Researcher: How does a small protein grip both an exposed strand rich in charged residues and the partly greasy helix beside it? That is the problem at this site on an anti-anti-sigma factor from Catenuloplanes.

The target is: MEIEIRDRFDQHTIAGVADVLDGAQAIRPHRLVLDLAGCTTIDASAVDLLLATHRRVWHDGGRLILRRPSCRVHRLLALAHIADVIEVELAAEPAVAVSGRAGPDGETQ

The starting minibinder is: GPVFAEILEVIRDELELPRRPDSITIRLDRNGARITIRLRYDRRGEVADIEIIYDPAAAGEDRLEVFDNNVRVSLSPATRRRLERLFRRLA

In silico complex, binder last:
Amino acid sequence: MEIEIRDRFDQHTIAGVADVLDGAQAIRPHRLVLDLAGCTTIDASAVDLLLATHRRVWHDGGRLILRRPSCRVHRLLALAHIADVIEVELAAEPAVAVSGRAGPDGETQ
Amino acid sequence: GPVFAEILEVIRDELELPRRPDSITIRLDRNGARITIRLRYDRRGEVADIEIIYDPAAAGEDRLEVFDNNVRVSLSPATRRRLERLFRRLA
């Protein structure tokens, strides 16, 4: 199951997101992917919802995975210690500047 | 929660879909309250690809569109009103 959240993920928009995530975890997916590539910001209410969702999905034998947070959103998740609890998948950079070489190149996103 | 679960139930009943799709993809655009739900069923040579698009900024029947394998579905007025009310609560 995959859910993309675009724009603000904060206390002003949280109620609809919470209803969707509650419905999604109730299906008991083995893998619940939350795609954050279009997400511009998160706040403390979003962090609390992610932790609550993680616990419910884990209890049912599944995993919540956060995918492609922006640099800013990823820093906010790190400050809240989310990466210690919830798996975060960063996009591999397929950009022309960094891929297609045999040598070791740094990836930046 | 109960709003999203009821949306899925109404869609399954209207289109006579099985209870469990093979995949669910949801997009939540928070600035415009646009919501896209995609359900995929792949059962032994039969594929159903259902797309539901709610756009509160659109007018008339463009506010809620349902596609079955890329063909626009005609919803009864009662079903359309019910789904629009549910999506408005979810948005």
């Amino acid at each position: 199951m995959e859910i993309e959240i675009r724009d603000r993920f904060d206390q002003h928009t949280i109620a609809g997101v919470a209803d969707v995530l509650d419905g999604a975890q109730a299906i008991r997916p083995h893998r619940l992917v939350l795609d954050l590539a279009g997400c511009t910001t998160i706040d403390a209410s979003a962090v609390d919802l992610l932790l609550a969702t993680h616990r419910r999905v884990w209890h049912d034998g599944g995993r919540l995975i956060l995918r492609r947070p922006s640099c800013r959103v990823h820093r906010l998740l790190a400050l809240a210690h989310i990466a210690d609890v919830i798996e975060v998948e960063l996009a591999a950079e397929p950009a022309v500047a960094v891929s297609g070489r045999a040598g070791p190149d740094g990836e930046t996103q | 929660g109960p709003v999203f679960a009821e949306i899925l139930e109404v869609i399954r009943d209207e289109l006579e879909l099985p209870r469990r799709p093979d995949s669910i993809t949801i997009r939540l655009d928070r600035n415009g309250a646009r919501i896209t739900i995609r359900l995929r069923y792949d059962r032994r040579g039969e594929v159903a690809d259902i797309e539901i698009i709610y756009d509160p900024a659109a007018a008339g029947e463009d506010r809620l569109e349902v596609f079955d394998n890329n063909v626009r579905v005609s919803l009864s007025p009662a079903t359309r009103r019910r789904l629009e009310r549910l999506f408005r609560r979810l948005a």

Modeller: All structures and binding changes here are computed predictions, not observations. Initially, the binder's first strand pairs with the target's Glu2, Glu4 and Arg6, while its helices meet the target helix around Asp19 and Val20. Each step modifies the baseline, the best design so far, and only improvements carry forward.

Researcher: Would the binder substitution Leu28→Ile mature affinity?

Modeller: No, predicted affinity erodes sharply. Leucine pairs with the target strand and rests against the target's Val17 and Val20; with isoleucine, no reliable bound arrangement emerges. Branching nearer the backbone may fit this patch poorly.

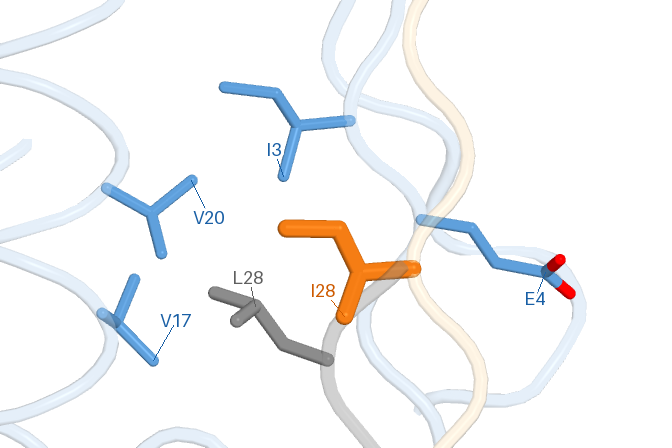
Leu28→Ile, with the old side chain gray, the new one orange, and target Ile3, Glu4, Val17 and Val20 blue. These views use one predicted model apiece and draw its polar contacts as dashes; the text goes by what most predictions agree on, which may be fewer bonds.

Researcher: Rate Arg30→Ile: helps, hurts, or neutral?

Modeller: It hurts predicted binding badly. This loop arginine hydrogen-bonds to target Arg6, Asp7 and Thr13. Isoleucine only grazes Asp7 and Arg8, and the binder shifts, loosening its helix from target Asp19. The loop seems to suit a hydrogen-bonding side chain.

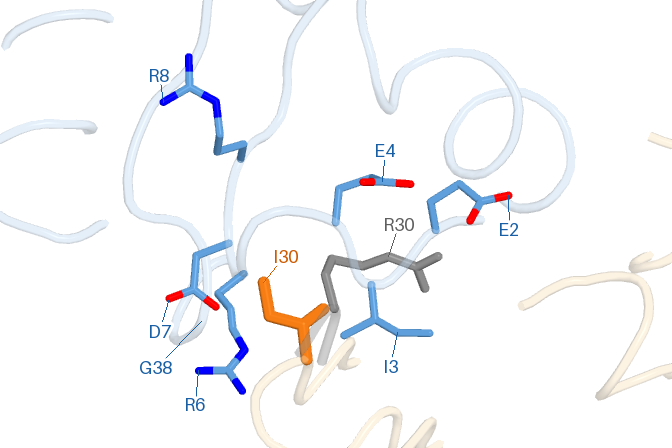
Arg30→Ile near target Arg6, Asp7 and Arg8, with the old binder overlaid on the new pose.

Researcher: Does Asn31→Arg reduce affinity?

Modeller: Yes, modelled affinity falls. This loop position keeps its backbone hydrogen bond to target Asp7 but stops nestling against it, despite the opposite charges. The binder moves, and its Asp29 loses a salt bridge to target Arg6.

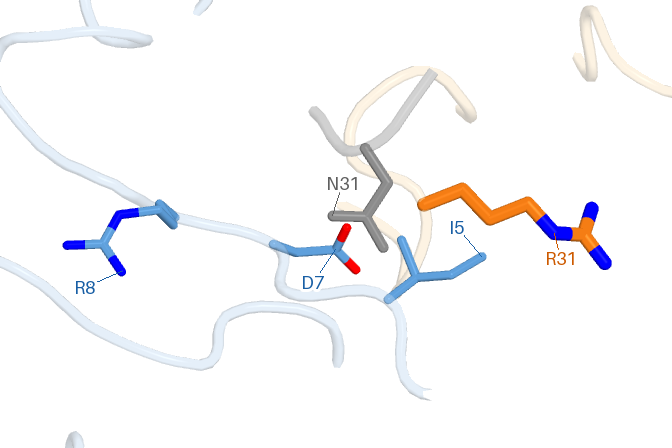
Asn31→Arg with target Ile5, Asp7 and Arg8.

Researcher: Does Asp29→Asn + Asn31→Thr tend to improve or spoil binding?

Modeller: It is predicted to spoil it severely. Binder position 29 lets go of target Arg6, position 31 leaves Asp7, and the shifted strand unpairs from target Glu2. Neither substitution can be blamed alone.

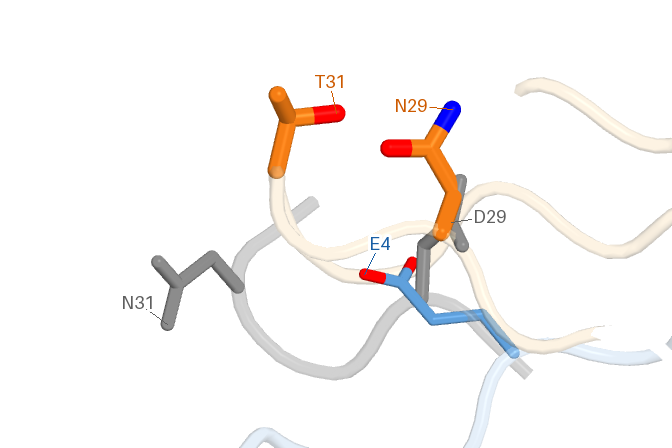
Asp29→Asn + Asn31→Thr with target Glu4, the old binder overlaid on the new pose.

Researcher: Evaluate Arg30→Glu: better binder, worse binder, or equivalent?

Modeller: A worse binder, by prediction. Of arginine's contacts, only the backbone hydrogen bond to target Asp7 survives. Glutamate cannot donate a side-chain hydrogen bond to target Thr13, which may contribute.

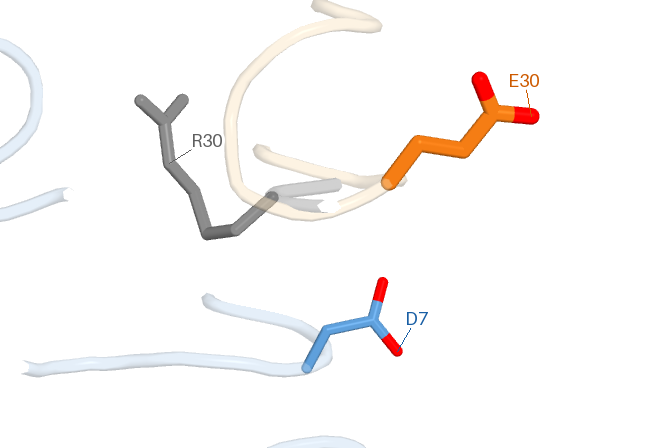
Arg30→Glu with target Asp7, the old binder overlaid on the new pose.

Researcher: Would Val3→Leu + Arg27→Met count as affinity maturation?

Modeller: No, computed affinity drops steeply. Leucine preserves the helix's contacts with target Asp19, but methionine gives up the strand arginine's packing against target Glu4 and Arg6 and its Glu4 salt bridge. The binder shifts and pairing frays. That suggests position 27, without isolating it.

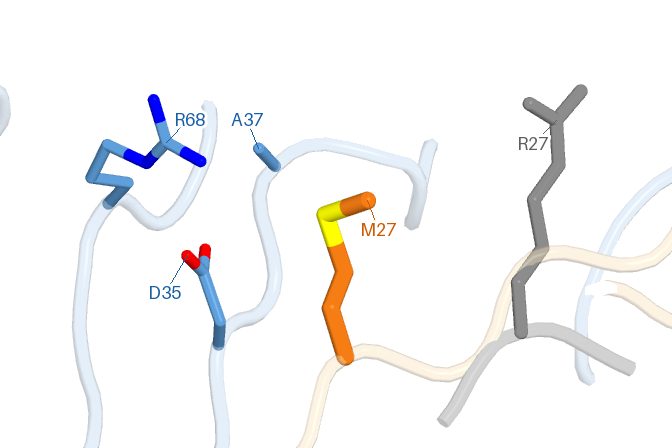
Arg27→Met with target Asp35, Ala37 and Arg68, the old binder overlaid on the new pose.

Researcher: Does Ile26→Phe help, hurt, or do neither?

Modeller: It hurts greatly in the prediction. The ring still meets target Ile3 and Val20, but backbone pairing with Glu2 disappears, as does binder Asp29's salt bridge. The bulk probably disturbs how the strand sits.

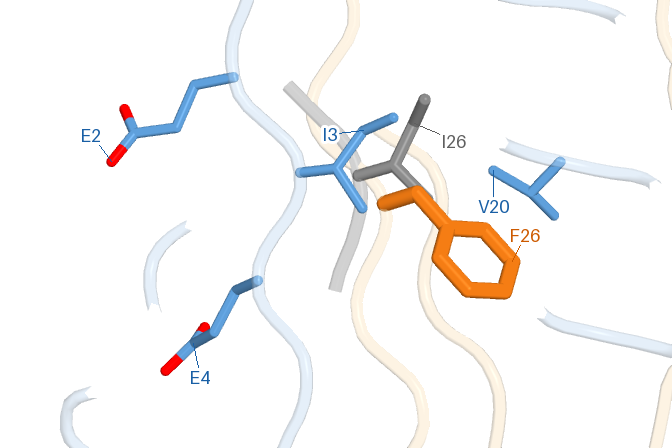
Ile26→Phe with target Glu2, Ile3, Glu4 and Val20.

Researcher: Does Pro2→Met + Asn31→Thr lower affinity?

Modeller: Yes, expected affinity is much lower. Binder position 2 only brushes target Asp19 either way, while position 31 loses Asp7 and the displaced helix sheds contacts with Asp19. Both variants containing Thr31 fare badly, though it never appears alone.

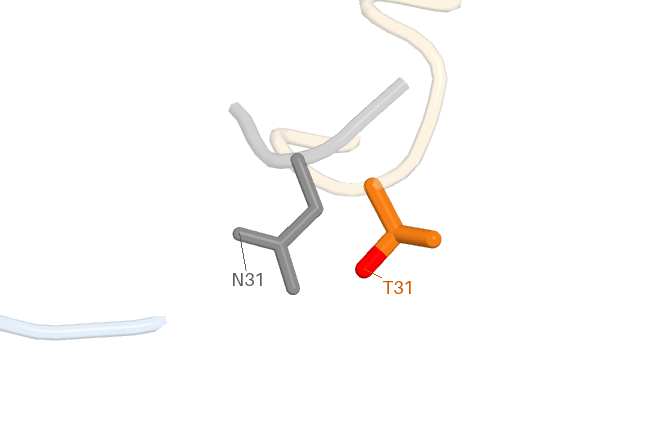
Asn31→Thr, with the old binder overlaid on the new pose.

Researcher: Is Val3→Ile + Ile26→Val likely to improve or spoil binding?

Modeller: It improves predicted binding, and both substitutions enter the baseline. Position 3 still holds target Asp19, and position 26 keeps its strand pairing and its contacts with target Ile3 and Val20. Binder Phe4 now also reaches target Met1. The fit may be snugger, but the credit cannot be divided.

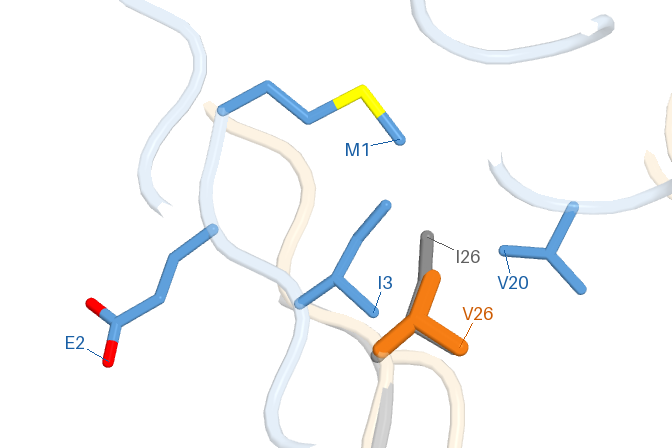
Ile26→Val with target Met1, Glu2, Ile3 and Val20.

Researcher: Is Asp29→Asn alone better, worse, or equivalent?

Modeller: Worse, as modelled. In this baseline, aspartate simply lies against target Arg6; asparagine does too and adds a hydrogen bond. Losing the negative charge near that arginine may outweigh the new bond.

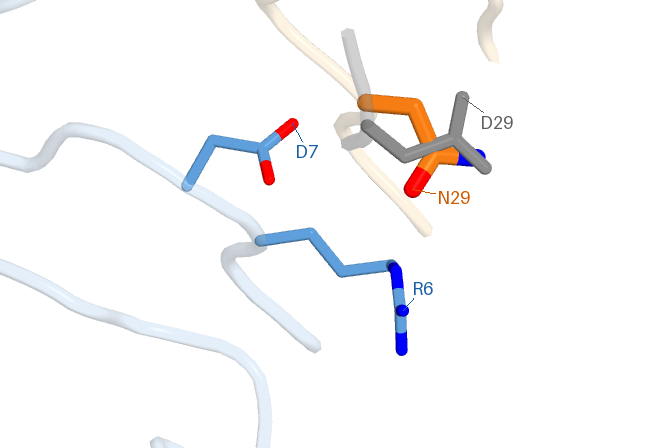
Asp29→Asn with target Arg6 and Asp7.

Researcher: Would Ile3→Gly in the binder mature affinity?

Modeller: No, it erodes predicted affinity. Packing and the backbone hydrogen bond with target Asp19 both fade. Glycine offers no side chain, and its flexibility may loosen the start of the helix.

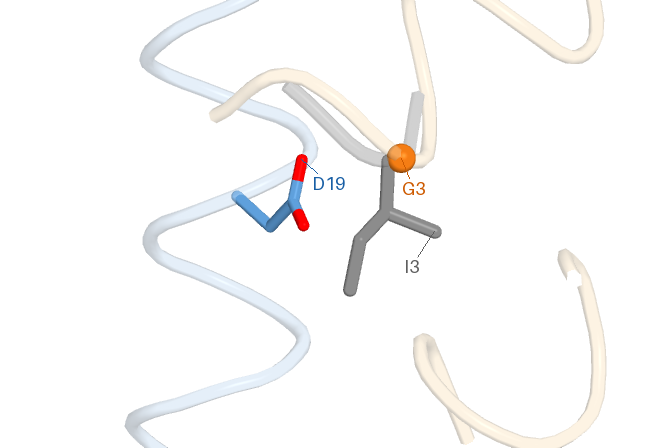
Ile3→Gly with target Asp19.

Researcher: How does Thr25→Val rate?

Modeller: Neutral for computed binding, so threonine stays. This strand position goes from skimming target Glu2 to resting against it, apparently too minor a contact to matter.

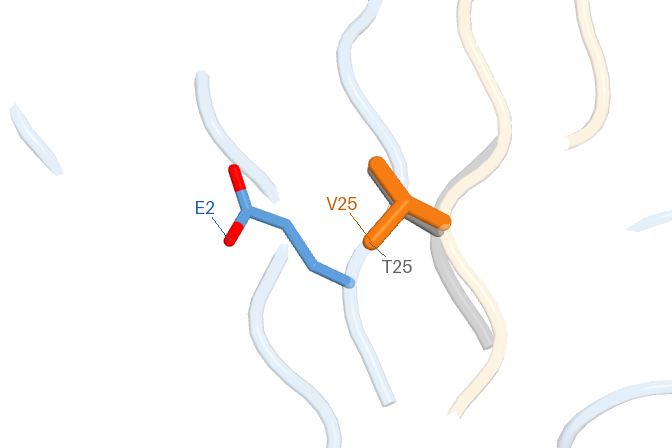
Thr25→Val with target Glu2.

Researcher: Does Ile24→Leu + Val26→Arg reduce affinity?

Modeller: Yes, drastically in the prediction. The original residues pair with the target strand and cover target Met1, Ile3 and Val20; the variant has no dependable placement. Burying a charge at position 26 is a plausible cause, though leucine may contribute.

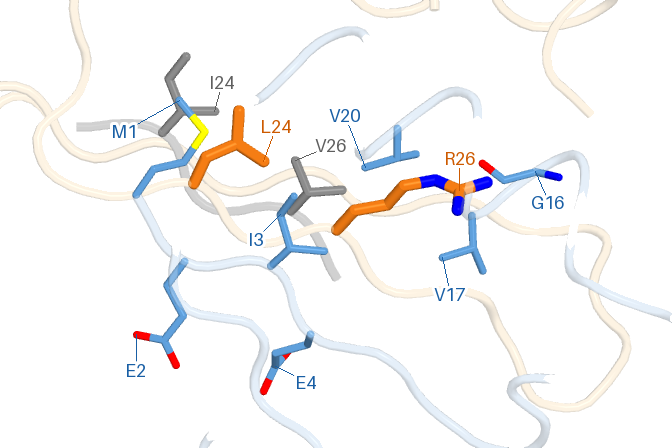
Ile24→Leu + Val26→Arg with target Met1, Ile3, Val17 and Val20.

Researcher: Does Leu28→Ala tend to improve or spoil binding?

Modeller: It spoils modelled binding severely, leaving no trustworthy complex. A methyl group is presumably too short to replace leucine against target Val17 and Val20.

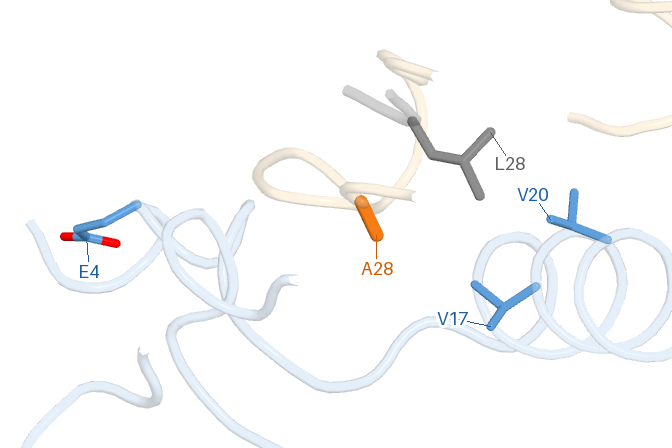
Leu28→Ala with target Glu4, Val17 and Val20.

Researcher: Evaluate Arg30→Asn: better, worse, or equivalent?

Modeller: A better predicted binder, and the new baseline. By now, arginine makes only a backbone hydrogen bond to target Asp7. Asparagine keeps that, pairs with Arg6, bonds to Arg8's backbone and touches Thr13, although binder Arg27 loses its salt bridge. Unlike isoleucine or glutamate, this compact side chain can donate hydrogen bonds, which may explain its fit.

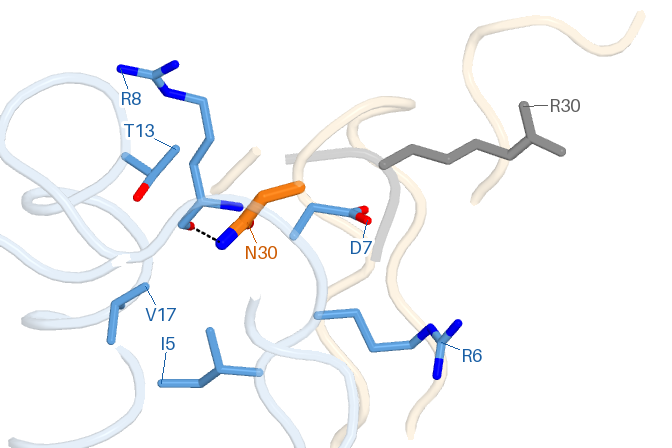
Arg30→Asn with target Arg6, Asp7, Arg8 and Thr13.

Researcher: Would Arg27→Lys be affinity-maturing?

Modeller: No, predicted affinity stays flat, and arginine remains. Lysine likewise lies across target Glu4 and Arg6, suggesting that either long, positive side chain serves. The binder loop loses backbone hydrogen bonds to target Asp7 without evident cost.

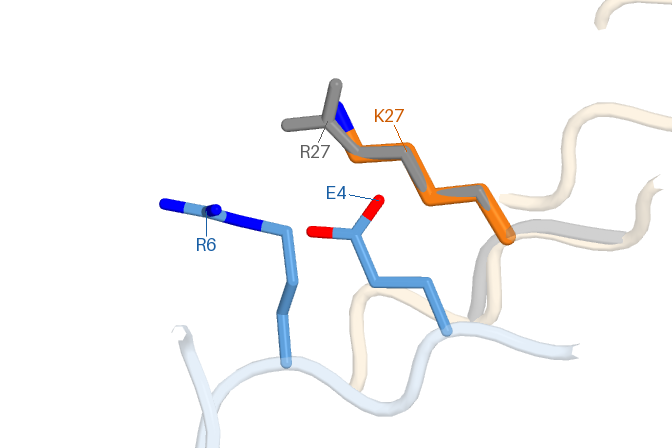
Arg27→Lys with target Glu4 and Arg6.

Researcher: Rate Ile24→Met + Leu28→Ala: helps, hurts, or neutral?

Modeller: It hurts computed binding heavily. The original side chains cover target Met1, Val17 and Val20, and the variant finds no convincing position. Ala28 is already that damaging alone, so methionine's effect is unknown.

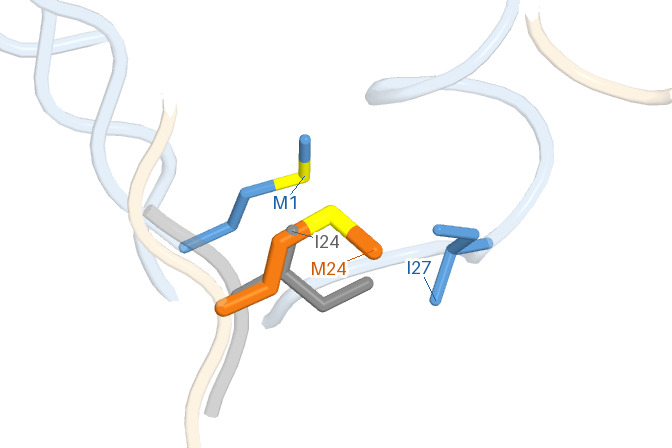
Ile24→Met with target Met1 and Ile27, the variant overlaid on the earlier design's pose.

Researcher: Does Leu28→Lys reduce affinity?

Modeller: Yes, predicted affinity declines. Strand pairing survives, but the side chain meets target Gly16 and Val17 instead of Val17 and Val20. Lysine's long carbon chain may partly mimic leucine, making it less costly than alanine or isoleucine.

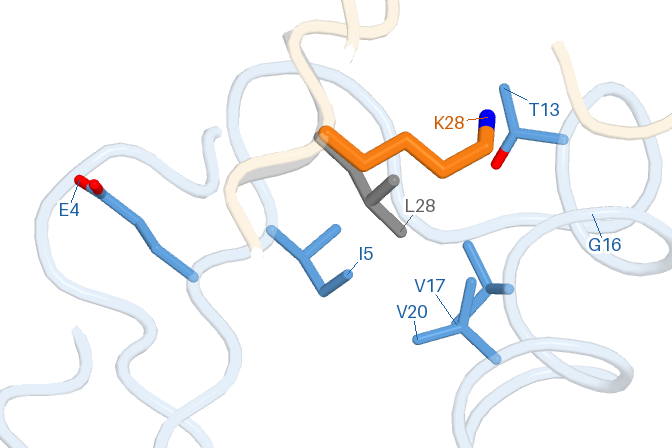
Leu28→Lys with target Gly16, Val17 and Val20.

Researcher: Does Ala5→Leu tend to improve or spoil binding?

Modeller: It improves modelled binding and is kept. Alanine in the first helix has no lasting target contact, whereas leucine reaches target Gly23 and Ile27, probably burying more nonpolar surface. Binder Pro2 also settles against target Asp22 and Gly23, while Gly1 and Phe4 give up some contact with target Asp19.

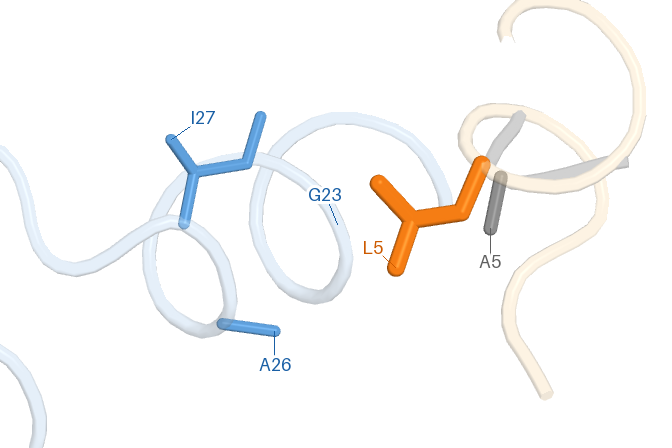
Ala5→Leu with target Gly23, Ala26 and Ile27.

Researcher: Which design is best overall?

Modeller: The one carrying Val3→Ile + Ala5→Leu + Ile26→Val + Arg30→Asn. It is predicted to bind far better than the start, with a confidently modelled interface.

Its sequence is: GPIFLEILEVIRDELELPRRPDSITVRLDNNGARITIRLRYDRRGEVADIEIIYDPAAAGEDRLEVFDNNVRVSLSPATRRRLERLFRRLA

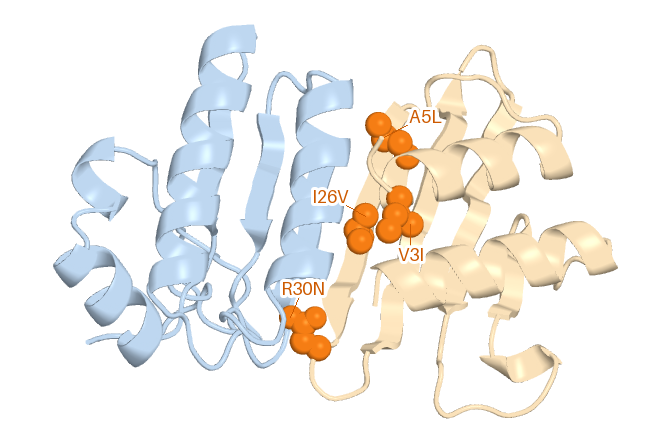
The final complex, with the target pale blue, the binder pale orange, and side chains that differ from the start as orange spheres.

Researcher: What does this target want from a binder?

Modeller: The predictions favor unbroken backbone pairing from binder positions 24, 26, 28 and 30 to target Glu2, Glu4 and Arg6. The nonpolar side chains need to be well sized: Ile24 against target Met1, a compact branched residue such as valine at 26, and leucine at 28 against target Val17 and Val20. On the strand's charged face, they favor arginine or lysine at 27 and aspartate at 29, followed by asparagines at 30 and 31 against the target loop.

Along the target helix, they favor nonpolar cover from binder Ile3, Phe4 and Leu5, with Leu90 alongside, though Phe4 and Leu90 are never varied. They argue against bulk or probably charge at 26, shortening, early branching or charge at 28, isoleucine or glutamate at 30, arginine at 31, and glycine at 3.